Shaping a nanobody against 16S rRNA aminocarboxypropyltransferase

A phenylalanine in a surface loop marked the site on the target, 16S rRNA aminocarboxypropyltransferase from Methanothermobacter thermautotrophicus. A nanobody modeled against this site was edited in steps, each made on the best design so far, called the parent. All structures and changes in binding were computed, and none was tested by experiment.

Target sequence: MKIVVYHAEECDRKKCTSLKLGRKGKFKIVSSLNQLPRGALVLNPFSEKAVSPEDRDMVLRRGIAALDCSWKKVKKSSVIFQTARNHRSLPFLVAANPTNYGKPCILSTAEAVAATLYIVGLKDIASDIMSYFKWGPHFLDLNRELLEAYSRAENSLEVVEIQKKFIGG

Starting nanobody: QVQLQESGGGLVQPGGSLRLSCAASGFTFSTVLDYWVRQAPEKGLEWVSTISRISGSTYYKDSVKGRFTVSRDNAKNTLYLQMNSLKPEDAAQYYCARAGIDPDTGLNVQYRGQGTQVTVSS

Structure prediction before any mutation:
């Protein structure tokens, strides 16, 4: 099972979670969107379809692709949009990575990949990925109730219904 | 300016009780849930309890279930954690936190307070 991350050179290399996991051999880091596996689950925060347990076979057979850059900079002609049916967003989860409080806090790339793996039932792999960060195991503990509930869903629509029960609306 | 201010920590004997308070101010985003996390020396943050602001549902880490009660007072914009039957393993810096959705950007936002220390000693 492959985890491939597109990394644009604009981020701080010392703080980038995807580059750390690349150096540890857990992620494959690529510098071109054409190098992403075409059949993989693509983590896209703008996707209307949430990750769900139905995605397990796609993840096992085709892997996970993520972009370590702004999606607004991705050209509409990019090959990544040829597989838009494989794009997924994550349901609500609480970030554990270190950040300045009082500012917007989002999941790191490592957290996003681990959450995807957890939701599709690959919990040991999710734990392994998070183990490379001192804060990593606490990401899973902090979100355990949410992640367990999402991992028991049948499909994306049920993941959204579960999310609504925790956050309302 | 967003602020979360914890209070009510202190030194307590095993089996004792404390009530933590968290006063919130300056929030402009839609708060979805409030929660408590804690951090003991040489450990990472550990989730303790959550309360949904919309549904009122409460959730607890297994090790505190039955001993801790999370609640809130909307009129005072204050979150509480009632901690009973305290054990040495409960000693930590306790932080309140608030998560929601920024209506201008649609982003998930999370804020944590500065913390209050709970010490349990025989």

Residues were numbered sequentially along each chain, without an antibody numbering scheme. At the start, the binder's Leu33 in CDR1 and Ala99 and Asn108 in CDR3 gathered around that phenylalanine, Phe92. Its Tyr35 and Gln110 lay against target Val94, while its Val32, Trp47 and Tyr59 met the neighboring helices.

Step 1 introduced S30R/I54S, and computed binding stayed about level. In CDR1, Ser30 had made no lasting contact, whereas the longer arginine hydrogen-bonded to the backbone of target Ile167 and Gly168. In CDR2, Ile54 had grazed those same residues, and serine instead bonded to the backbone of target Phe166. The binder shifted, and its Gln110 lost a hydrogen bond to the backbone of target Ala95, which may have offset the gains. The parent was kept.

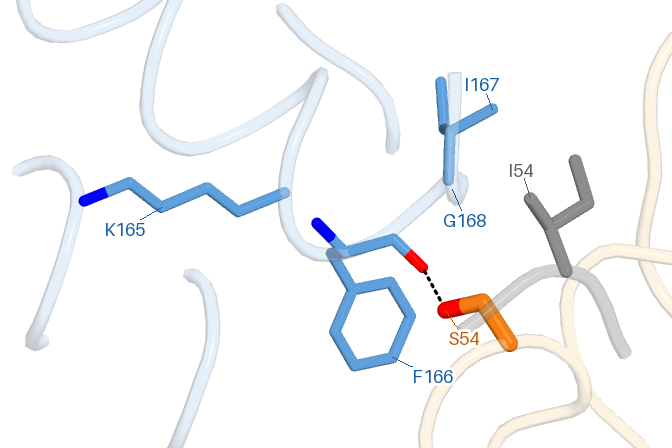
I54S beside target Lys165, Phe166, Ile167 and Gly168, with the old side chain gray, the new one orange and target residues blue. Here and below, any dashes link polar atoms that lie close in one sampled model; a bond that most other predictions lack is treated as absent in the text.

With Y35F/Y59W in step 2, computed binding hardly moved. CDR1 position 35 rested on target Val94 with or without its hydroxyl. In CDR2, Tyr59 had lain against target Glu145 and Phe166, while the broader tryptophan covered Lys164 through Gly168 and bonded to the Lys165 backbone. The pose changed, taking binder Gln110 off target Val94. The wider contact brought no net benefit, and neither edit was retained.

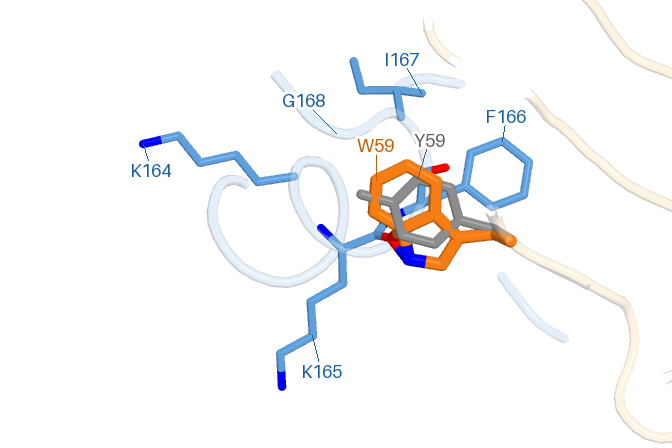
Y59W beside target Lys164 through Gly168, with the old binder laid onto the new pose.

Step 3, V32Y/S52Y/Q110F, sent computed binding far down. In the parent, Val32 in CDR1 touched target Ile167, Ser52 in CDR2 had no regular partner, and Gln110 in CDR3 engaged target Val94 and Ala95. The variant could not be placed reliably, so its contacts were unknown. Phenylalanine lacks glutamine's hydrogen-bonding amide, and the added rings may have crowded the interface, but no single edit could be blamed.

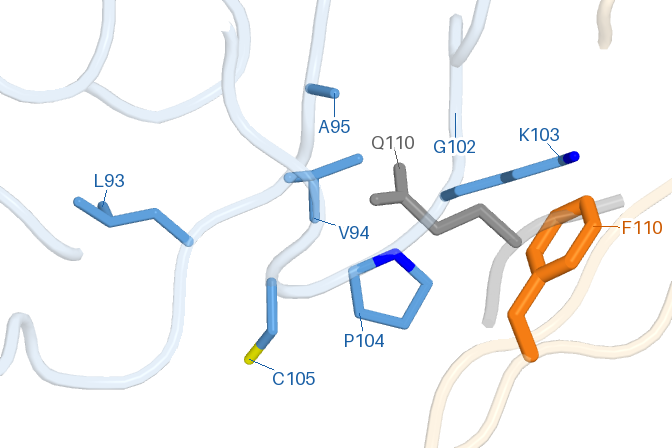
Q110F near target Val94, Ala95 and Gly102 through Cys105.

In step 4, Y59D/N108L/Y111D likewise drove computed binding sharply down and left the pose uncertain. The edits removed the Tyr59 ring from target Glu145 and Phe166, replaced Asn108 beside target Phe92, and took CDR3's Tyr111 away from target Gly102. An aspartate near Glu145 could have been repelled, though there was no dependable structure to support this. The starting design remained the parent.

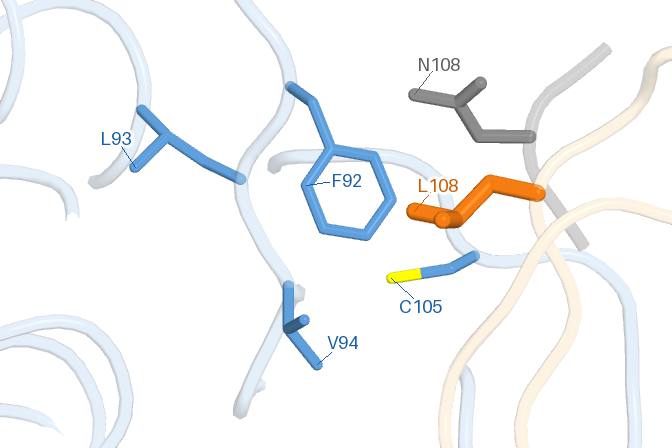
N108L near target Phe92, Leu93, Val94 and Cys105.

Step 5 made Q110I/Y111S in CDR3, with little change in computed binding. Ile110 gave up glutamine's bond to target Ala95, but nestled against Val94, Tyr101 and Cys105 and formed a main-chain hydrogen bond with Gly102. The small Ser111 only brushed that glycine, where tyrosine had rested. In the shifted pose, nonpolar contact apparently made up for what was lost. The edits were set aside.

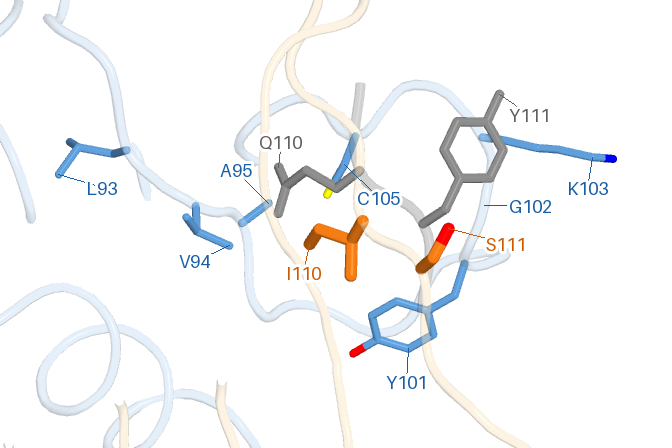
Q110I/Y111S near target Val94, Ala95, Tyr101, Gly102 and Cys105.

After N108W/Q110W in step 6, computed binding went down steeply. The parent's modest amide side chains had fitted against the target loop carrying Phe92, Val94 and Ala95, but the tryptophan variant found no trustworthy placement. Together with step 3, this suggested that this face of CDR3 had little room for large rings. The parent stood.

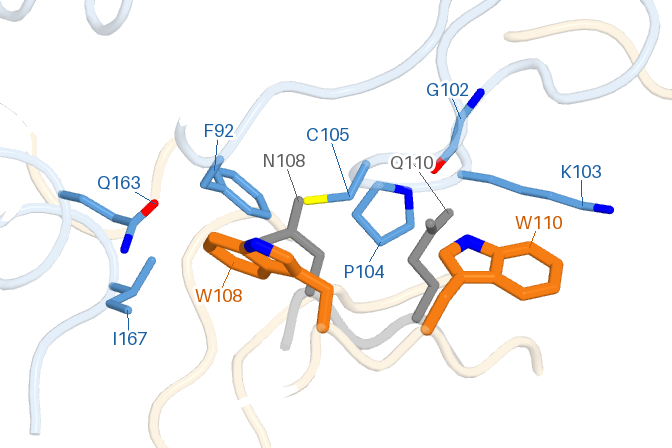
N108W/Q110W near target Phe92, Pro104, Cys105 and Gln163, with the old binder laid onto the new pose.

Step 7 changed CDR2 with S52F/I54S/S55T, and computed binding went up by a large margin. Where Ser52 had lacked a steady contact, phenylalanine settled against target Leu146 and Phe166, a hydrophobic pair well suited to an aromatic ring. Ser54 replaced isoleucine's glancing touch with hydrogen bonds to the backbone of target Lys165 and Phe166, and Thr55 just reached Lys165, which Ser55 had not. The binder's framework residues Val37 and Trp47 also engaged target His138. Burial of Phe52 was the likeliest explanation, although the edit was never made alone. The tyrosine tried there in step 3 differed both in its hydroxyl and in its accompanying edits. This variant became the parent.

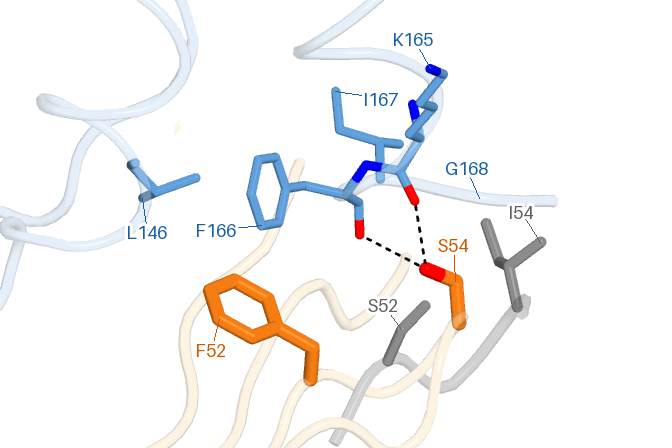
S52F/I54S beside target Leu146 and Lys165 through Gly168.

Step 8 was the reversal S54I, and computed binding went up slightly. Serine's hydrogen bonds to the target backbone gave way to light contact along Lys165 through Gly168. The contacts did not readily explain the gain, although exposed hydrogen bonds often add little because water can satisfy the same groups. The result implied that the advance in step 7 had come from Phe52, Thr55 or both. Ile54 was carried forward with them.

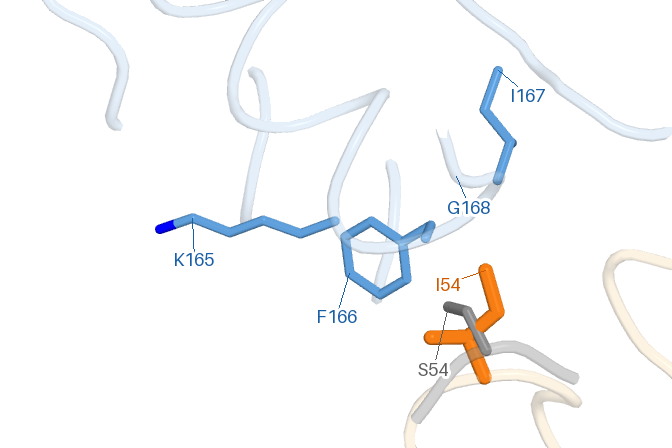
S54I beside target Lys165, Phe166, Ile167 and Gly168.

In step 9, the CDR1 pair S30R/L33M nudged computed binding up. Arg30 reached the backbone of target Ile167, making a hydrogen bond that serine had not. Leu33 had touched target Val94 in the parent, while the longer, flexible methionine spanned Val94 and Leu142, linking nonpolar surfaces on a loop and a helix. Either edit could have supplied the small gain, and both entered the new parent.

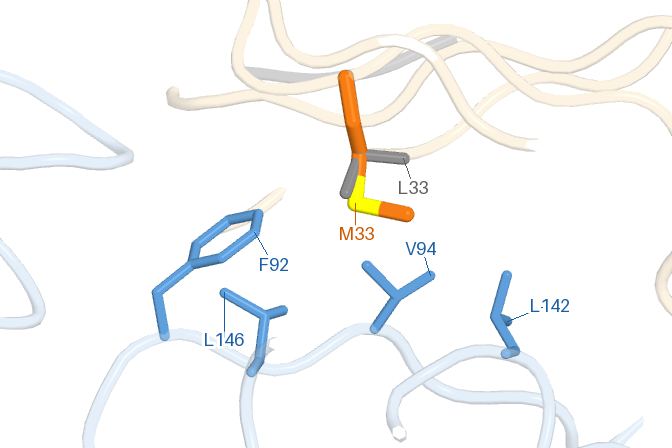
L33M among target Phe92, Val94, Leu142 and Leu146.

Step 10, N108V, left computed binding essentially unchanged. In this parent, Asn108 of CDR3 lay against target Phe92 and Cys105, bonded through its side chain to the Leu93 backbone, and paired its own backbone with that of Cys105. Valine preserved all of this except the Leu93 bond, suggesting that the amide was dispensable. With no advantage to the swap, Asn108 stayed.

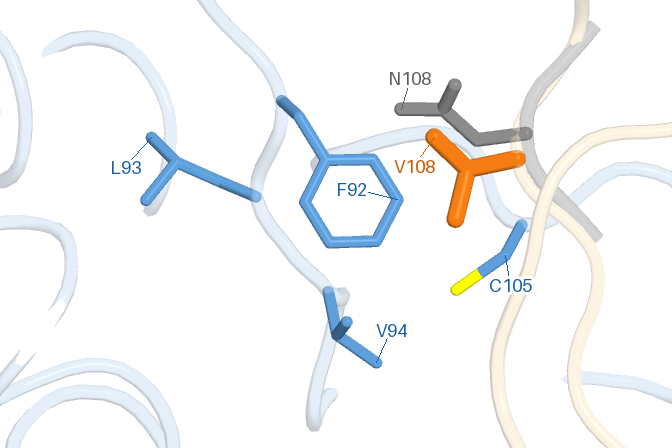
N108V beside target Phe92, Leu93, Val94 and Cys105.

M33F followed in step 11, and computed binding held steady. The ring touched target Val94 and Leu142 just as methionine had. This CDR1 position seemed to accept either shape of hydrophobic side chain spanning the two, and the parent kept Met33.

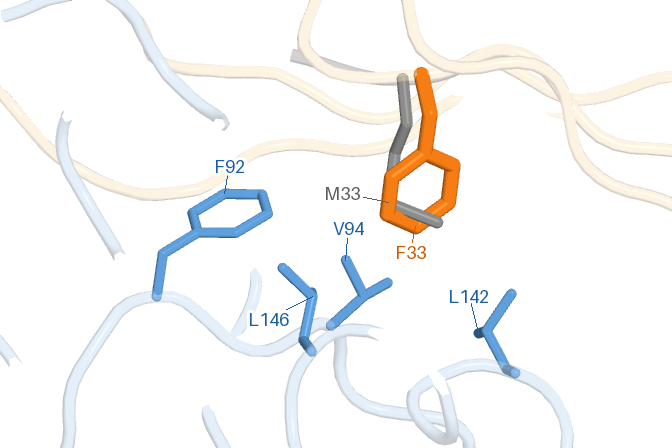
M33F among target Phe92, Val94, Leu142 and Leu146.

Step 12 restored two starting residues with M33L/T55S, and computed binding went down. Leucine kept target Val94 but fell short of Leu142, and serine lost threonine's faint contact with target Lys165. Binder Arg30 also lost its bond to target Ile167. The shorter reach at position 33 fitted steps 9 and 11 as an explanation, but a contribution from position 55 could not be excluded. Both reversals were discarded.

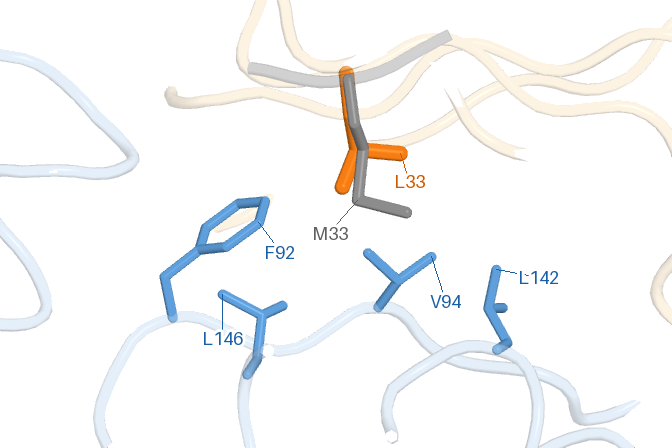
M33L among target Phe92, Val94, Leu142 and Leu146.

With N108I in step 13, computed binding was about the same as the parent's. Like valine, isoleucine lost the bond to target Leu93 while keeping the contacts with Phe92 and Cys105, including the backbone pairing. A second beta-branched side chain was thus tolerated here, but it was not adopted.

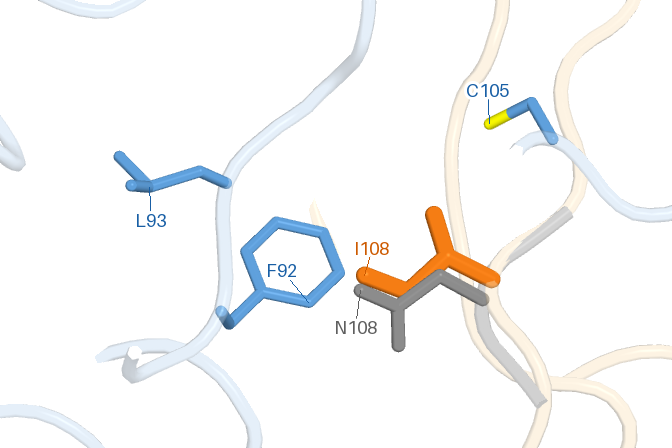
N108I beside target Phe92, Leu93 and Cys105.

Step 14 combined V32N/Y59N/N108Y, and computed binding went far down. Asn32 gained a hydrogen bond to the backbone of target Ile167 but lost valine's contact with Phe92. Asn59 scarcely reached target Glu145, on which tyrosine had lain. Tyr108 still touched target Phe92 and bonded to Gln163, but abandoned Leu93 and Cys105. Binder Ile101 also came away from Phe92. Poorer cover of that ring and the lost backbone pairing were plausible causes, though the edits could not be judged separately.

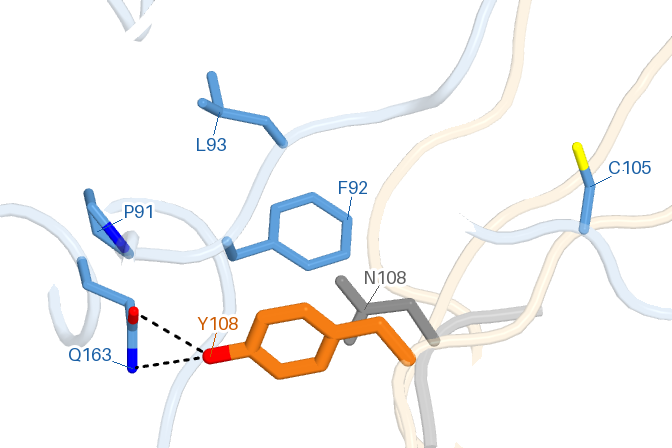
N108Y near target Pro91, Phe92, Leu93, Cys105 and Gln163.

The best design overall was the parent made in step 9. It differed from the start by S30R/L33M/S52F/S55T, had a confidently modeled interface, and was predicted to bind far better.

Final nanobody: QVQLQESGGGLVQPGGSLRLSCAASGFTFRTVMDYWVRQAPEKGLEWVSTIFRITGSTYYKDSVKGRFTVSRDNAKNTLYLQMNSLKPEDAAQYYCARAGIDPDTGLNVQYRGQGTQVTVSS

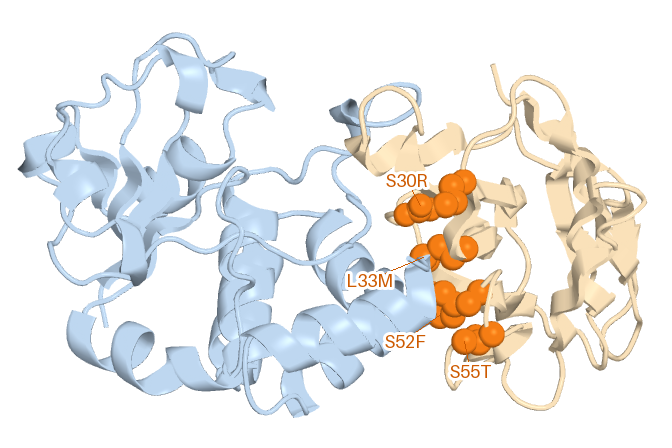
The final complex, with the target pale blue, the binder pale orange and side chains that differ from the start as orange spheres.

Overall, the predictions favored a binder that covered the target's nonpolar surface from the Phe92 and Val94 loop to helical Leu142, Leu146, Phe166 and Ile167. In CDR2 this meant phenylalanine at 52 against target Leu146 and Phe166, accompanied by Thr55, with isoleucine slightly preferred to serine at 54 and an aromatic ring retained at 59. In CDR1 it meant methionine or phenylalanine at 33 to bridge target Val94 and Leu142, alongside a nonpolar Val32 and an Arg30 reaching the target backbone. The binder's framework completed the surface, with Val37, Leu45 and Trp47 around target His138 and Lys61 in a salt bridge with target Asp141.

In CDR3, the predictions favored compact residues that kept hydrogen bonds to the target's main chain: asparagine, valine or isoleucine at 108, paired with target Cys105, and glutamine at 110, where isoleucine was also tolerated alongside Ser111. The changes to avoid, each seen only in combination with others, were large rings at 108 or 110, short polar or acidic residues at 59, and replacement of Val32 by tyrosine or asparagine. Extra hydrogen bonds at the edge of the site did not reliably raise computed binding, and hydrophobic side chains of the right reach appeared to be the better choice.